# Substitutions in a minibinder against a bacterial YdhG-like protein

The starting design was a helical minibinder of 63 residues, lying mainly against the strands and loops of its target, a bacterial YdhG-like domain-containing protein.

Starting design: SKQEEYMREADKLVEKLAKLKGAKLDEEIEKYAKMFAKDRDLSEEERQMIYTYLEFKLDELEQ

Target: MKTYETVDEYIADHSGIQQIKLREMRALLCAAAPDALEKINYGIPTLDLKGNLVHFAAAQKHIGFYPGPSGIESFPEECAKYLGGKGTLRFSLTEELPKSLIEKIVRLRVEQNLNKVTKQKKQTK

In silico complex, binder last:
């Protein structure tokens, strides 16, 4: 089982179109969630903003994006052609990333994480 | 590490889940993540991470 300490190390261990797409995905996610921190969690590149926000990784023929079911279910028509599972979108290495869709999902996930903290703060005595 | 231990244990669930497809797979991934976390008294955040790990590993097998 290969593990990485940083997202930089993860991306550096890939080559060719996979590495190019990983860099593009990383840049897009970080731009959409500028307050998030990068980490490796369970071997997966992860953005963290008040908890796990979104994850991404390279597979053999696609980039996997893992915002979770709550991130995907809000955009069912736009997500349908990329759907890998309830919490997974797959982006072919031979196609452009759907930047607008990814940004929408990340912004929703940011709001969900921030609202969870706000609700917890409001409910505490 | 504890996380590496959990990854090795979750990989055994991936082997079982890999035999399933479609809506049944989606349901079983959630069920397995819940059981995994409950058996180990993991937080809700860790349960969600186990769910993501299972999806990631299954997605890795899709070629």
């Amino acid at each position: 089982m290969k593990t990485y300490e940083t997202v930089d190390e993860y991306i550096a261990d890939h080559s060719g179109i996979q590495q190019i797409k990983l860099r593009e995905m990383r840049a897009l996610l970080c731009a959409a969630a500028p307050d998030a921190l990068e980490k490796i969690n369970y071997g997966i590149p992860t953005l963290d903003l008040k908890g796990n926000l979104v994850h991404f990784a390279a597979a053999q023929k696609h980039i996997g994006f893992y915002p979770g079911p709550s991130g995907i279910e809000s955009f069912p028509e736009e997500c349908a052609k990329y759907l890998g599972g309830k919490g997974t979108l797959r982006f072919s290495l031979t196609e452009e990333l759907p930047k607008s869709l990814i940004e929408k999902i990340v912004r929703l996930r940011v709001e969900q994480n921030l609202n969870k903290v706000t609700k917890q703060k409001k409910q505490t005595k | 590490s504890k996380q590496e231990e959990y990854m090795r244990e979750a990989d055994k669930l991936v082997e079982k889940l890999a035999k399933l497809k479609g809506a049944k797979l989606d349901e079983e991934i959630e069920k397995y993540a819940k059981m995994f976390a409950k058996d180990r008294d993991l937080s809700e955040e860790e349960r969600q991470m186990i769910y993501t790990y299972l999806e990631f590993k299954l997605d890795e097998l899709e070629q």

The binder's third helix supplied most of the interface, running from target Asn52, across Ile44, His55 and Tyr66, to Arg90. Its first and third helices together enclosed target Tyr42. All structures and binding changes were computed, not measured. Each variant was built on the best design so far and replaced it only if predicted binding improved.

## 1. Binder position 8

The first variant had aspartate in place of Arg8, a first-helix residue with no consistent target contact. This substitution was predicted to loosen binding greatly. Asp8 only grazed target Met1, while binder Tyr53 left target Tyr42 and binder Gln63 reached target Lys61. These small shifts did not explain so large a loss.

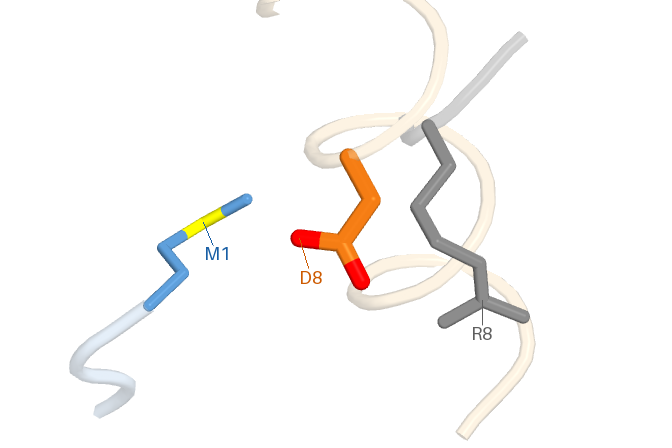
Aspartate in place of Arg8 near target Met1, with the old side chain gray, the new one orange and target residues blue. Only one of the repeated predictions is pictured each time, with dashes for its possible hydrogen bonds; the description keeps to bonds found in a majority of the models.

## 2. Binder positions 7 and 53

Valine in place of Met7 was paired with methionine in place of Tyr53. Both original residues lay against target Tyr42, and Met7 also reached Met1. With this pair, the binder was expected to bind far less avidly. Both replacements still met Tyr42, but the shorter valine missed Met1. Lost reach or the missing aromatic ring could have been responsible.

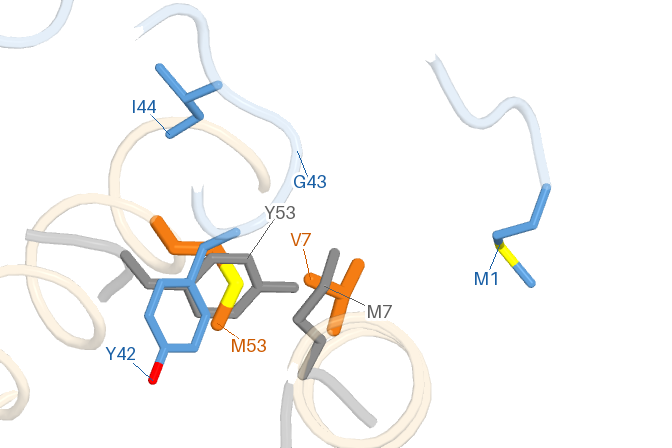
Valine in place of Met7 and methionine in place of Tyr53, with target Met1 and Tyr42.

## 3. Binder position 51

Phenylalanine was put in place of Tyr51, which rested on target Pro69. The modeled complex suggested much looser binding. The ring now met target Lys86 instead, and binder Gln3 traded its hydrogen bonds to target Asn41 and the Tyr42 backbone for one to the Tyr42 side chain. The hydroxyl may have helped orient the original ring.

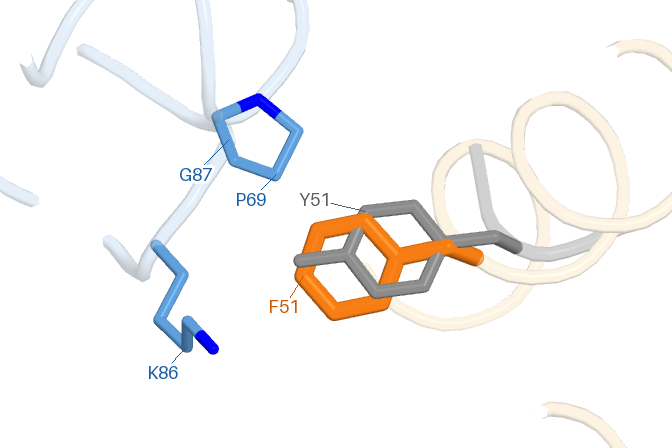
Phenylalanine in place of Tyr51, with target Pro69 and Lys86.

## 4. Binder position 55

This variant carried methionine in place of Glu55, which hydrogen-bonded to target Thr88 and the Gly87 backbone. The substitution was a predicted setback for binding. Met55 merely brushed target Gly84, Thr88 and Arg90, probably because its thioether accepts hydrogen bonds far less readily than a carboxylate.

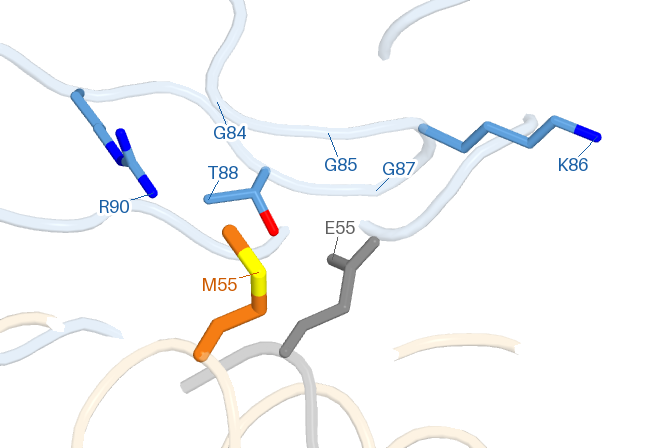
Methionine in place of Glu55, with target Gly84, Gly87, Thr88 and Arg90.

## 5. Binder positions 49 and 50

Phenylalanine in place of Met49 accompanied methionine in place of Ile50. Both original residues touched target Tyr42, and Met49 also met Asn41 and His55. The variant behaved in the model as a severely compromised binder. It could not be placed reliably on the target. A rigid ring may have crowded the site, although neither substitution was tested alone.

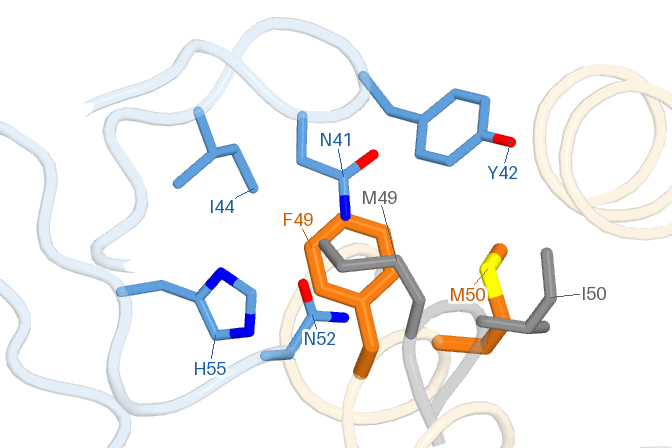
Phenylalanine in place of Met49 and methionine in place of Ile50, with target Asn41, Tyr42 and His55.

## 6. Binder positions 7 and 53

Glutamate was introduced in place of Met7 and aspartate in place of Tyr53, both neighbors of target Tyr42. Predicted affinity was badly compromised. No dependable binding arrangement emerged, perhaps because two carboxylates would be costly to shield from water beside an aromatic ring.

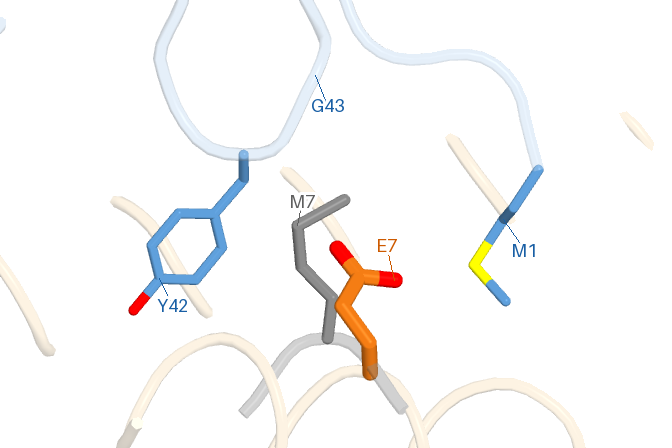
Glutamate in place of Met7, with target Met1, Tyr42 and Gly43.

## 7. Binder position 59

Serine stood in place of Asp59, which hydrogen-bonded to target His62 and Tyr66 and formed a salt bridge with Arg90. Engineered into the best design so far, it greatly loosened predicted binding. Ser59 made only glancing contact with these partners, and binder Gln3 lost its hydrogen bonds. Serine presumably lacked the reach and charge to hold the network together.

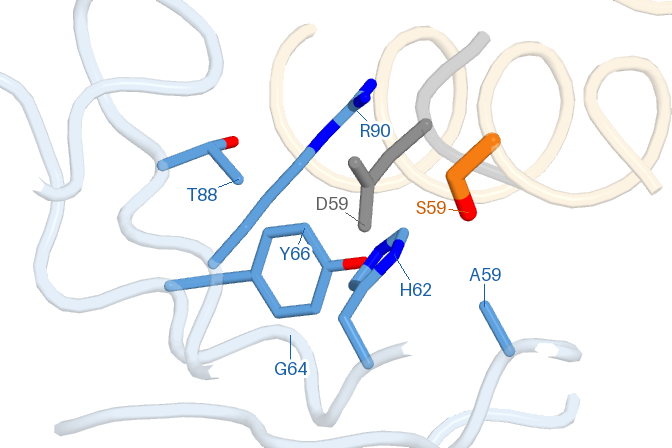
Serine in place of Asp59, with target His62, Tyr66 and Arg90.

## 8. Binder position 59

Tyrosine was next tried in place of Asp59, within the same polar network. With it, the binder was predicted to bind less avidly. Tyr59 lay against target Arg90 and hydrogen-bonded to it, but engaged neither His62 nor Tyr66. Retaining one partner may explain why it cost less than serine.

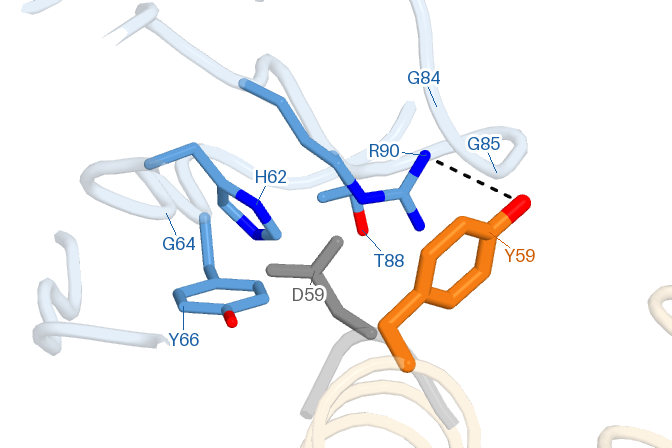
Tyrosine in place of Asp59, with target His62, Tyr66 and Arg90.

## 9. Binder position 3

Leucine was put in place of Gln3, which touched target Tyr42 and hydrogen-bonded to its backbone and to Asn41. The modeled complex indicated far looser binding. Leu3 kept the ring contact but could form neither bond, and binder Tyr6 and Ile50 came away from Tyr42. The amide had probably helped seat the helices around that ring.

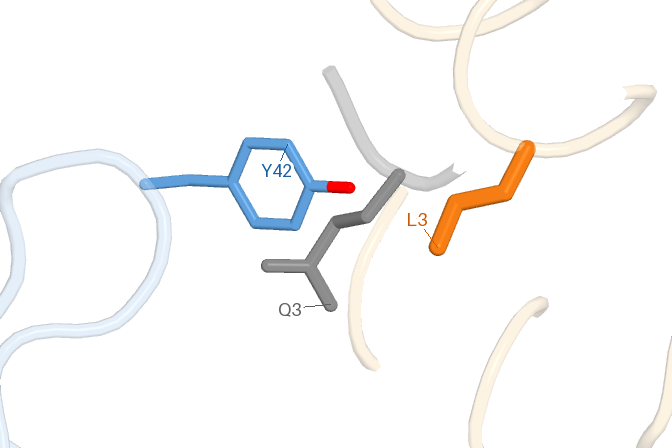
Leucine in place of Gln3 beside target Tyr42, with the old binder laid onto the new pose.

## 10. Binder positions 7 and 56

Arginine in place of Met7 was combined with tyrosine in place of Phe56. Met7 touched target Met1 and Tyr42, while Phe56 covered target Ile44, Ala57 and Tyr66. The pair was a predicted improvement for binding, and both substitutions were carried forward.

Both residues kept their predecessors' contacts, and Arg7 added hydrogen bonds to the backbone of target Lys2 and Tyr42. Arginine can pack like methionine while offering a polar tip, which may have helped, but its contribution could not be separated from that of Tyr56.

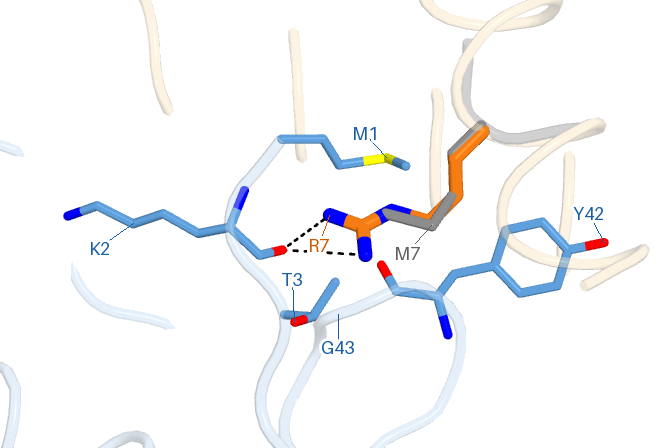
Arginine in place of Met7, with target Met1, Lys2 and Tyr42.

## 11. Binder positions 3 and 51

This variant had arginine in place of Gln3, the partner of target Asn41 and Tyr42, and leucine in place of Tyr51, the neighbor of target Pro69. It behaved computationally as a much poorer binder. Arg3 kept the Asn41 bond but not that to the Tyr42 backbone, Leu51 found no lasting partner, and binder Arg7 lost its bonds to the target backbone. Either substitution could have caused the decline.

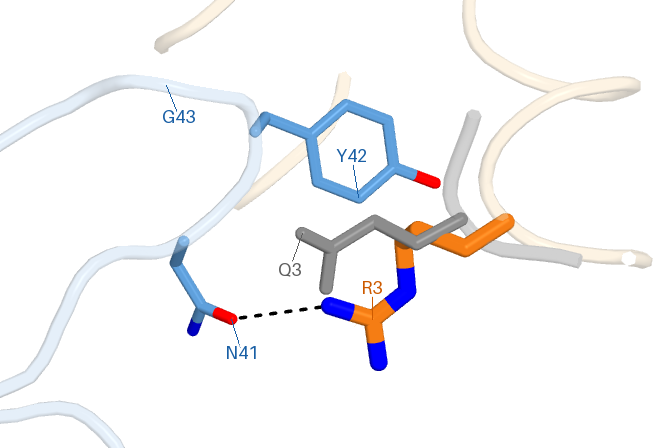
Arginine in place of Gln3, with target Asn41 and Tyr42.

## 12. Binder position 56

Leucine was introduced in place of Tyr56, which covered target Ile44, Ala57 and Tyr66. Computed affinity fell sharply. Leu56 retained the first two contacts but missed Tyr66, and the binder shifted, separating its Arg7 from target Met1. An aromatic ring seemed necessary to span this patch.

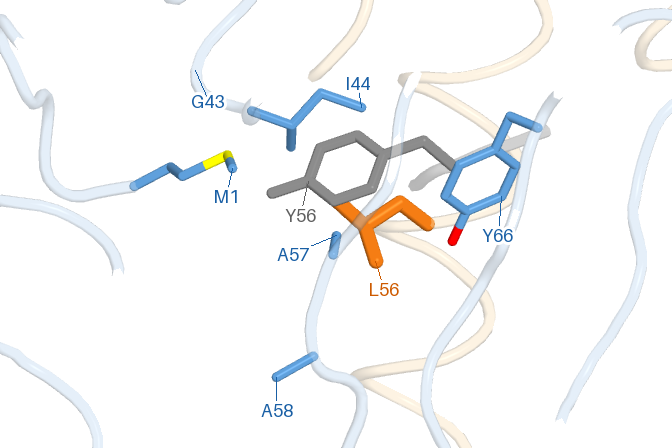
Leucine in place of Tyr56, with target Ile44, Ala57 and Tyr66.

## 13. Binder position 48

Lysine stood in place of Gln48, a third-helix residue with no regular target partner. The substitution was predicted to loosen binding substantially. Lys48 lay close to target Lys116, and binder Arg7 lost its hold on target Met1 and Lys2. Repulsion between the lysines plausibly outweighed a new salt bridge from binder Glu45 to Lys116.

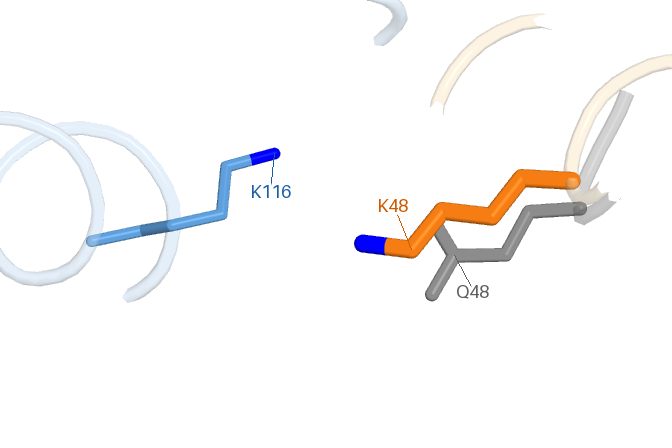
Lysine in place of Gln48, with target Lys116.

## 14. Binder positions 6 and 7

Aspartate in place of Tyr6 came with lysine in place of Arg7. Both original residues lay against target Tyr42, and Arg7 also touched Met1 and bonded to the target backbone. With these substitutions, the binder was expected to bind much less avidly. Asp6 scarcely reached Tyr42, and Lys7 kept only its packing against that residue. Together they probably loosened the first helix's grip.

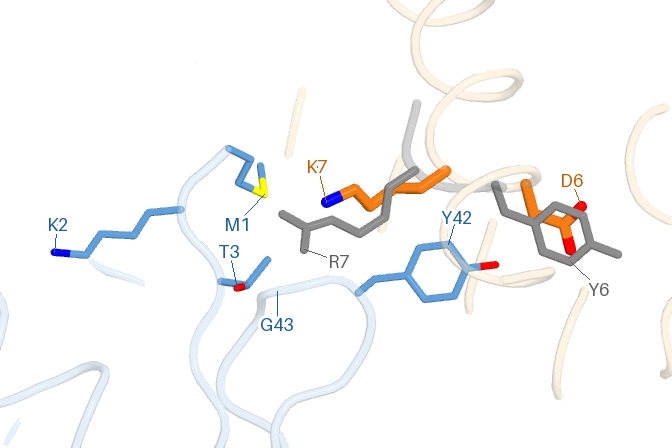
Aspartate in place of Tyr6 and lysine in place of Arg7, with target Met1, Lys2 and Tyr42.

## 15. Binder position 59

Glutamate was put in place of Asp59, which bridged target His62, Tyr66 and Arg90 and also touched Thr88. The modeled complex suggested looser binding. Glu59 preserved the hydrogen bonds and salt bridge but no longer nestled against Tyr66 or Thr88. The extra methylene apparently spoiled the fit despite the conserved charge.

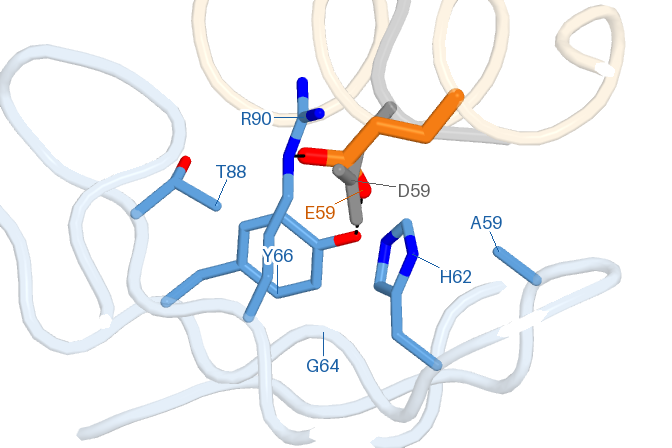
Glutamate in place of Asp59, with target His62, Tyr66, Thr88 and Arg90.

## 16. Binder position 45

Aspartate was introduced in place of Glu45, which hydrogen-bonded to the backbone of target Asn52. This was a predicted improvement for binding and was carried forward.

Asp45 kept that bond, added others through its own backbone and to the Asn52 side chain, and settled against target Gly51. Binder Met49 also reached Asn52. The shorter side chain probably let the helix approach this loop more closely, outweighing the loss of binder Arg7's bonds to the target backbone.

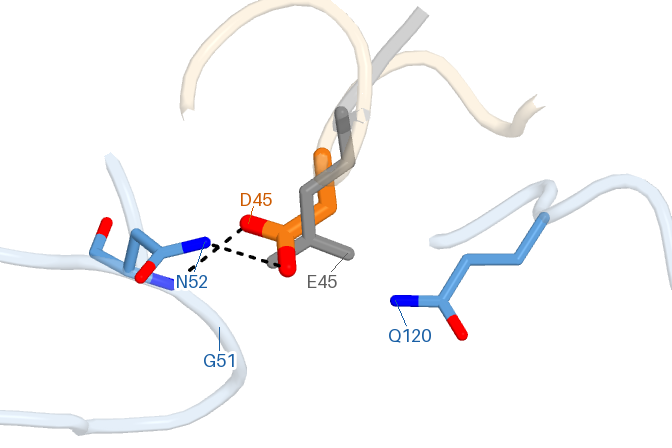
Aspartate in place of Glu45, with target Gly51 and Asn52.

## The resulting design

The best design overall combined Arg7, Asp45 and Tyr56. It had a confidently modeled interface and was predicted to bind far better than the starting design.

Final design: SKQEEYRREADKLVEKLAKLKGAKLDEEIEKYAKMFAKDRDLSEDERQMIYTYLEYKLDELEQ

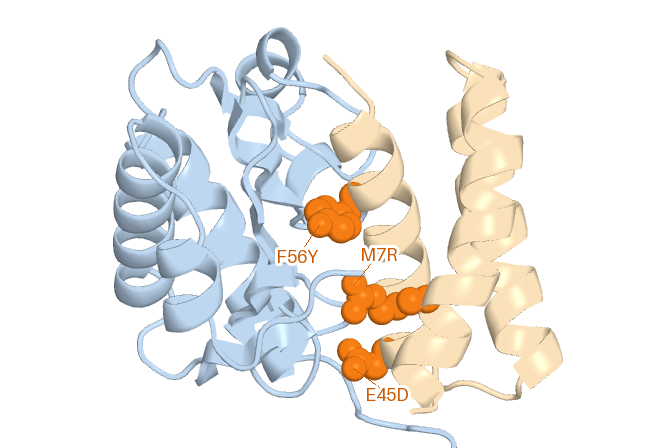
The final complex, with the target pale blue, the binder pale orange and side chains differing from the start as orange spheres.

## What the predictions favored

Around target Tyr42, the predictions favored glutamine at binder position 3 for hydrogen bonding, within a shell of Tyr6, Arg7, Met49, Ile50 and Tyr53. The shell residues were only changed in pairs, so their individual roles remained uncertain. Along the third helix, the preference was for an aromatic ring at 56 over target Ile44, Ala57 and Tyr66, and for tyrosine at 51 against target Pro69.

Three binder carboxylates were favored as polar anchors: Asp45 at target Asn52, Glu55 at the target loop around Gly87, and Asp59 among target His62, Tyr66 and Arg90. Length mattered as well as charge, since aspartate outperformed glutamate at both 45 and 59.

The predictions argued against hydrophobic replacements at binder positions 3 and 55, acidic residues in the shell around target Tyr42, lysine at 48 near target Lys116, and aspartate at 8, even though the arginine there had no consistent target contact.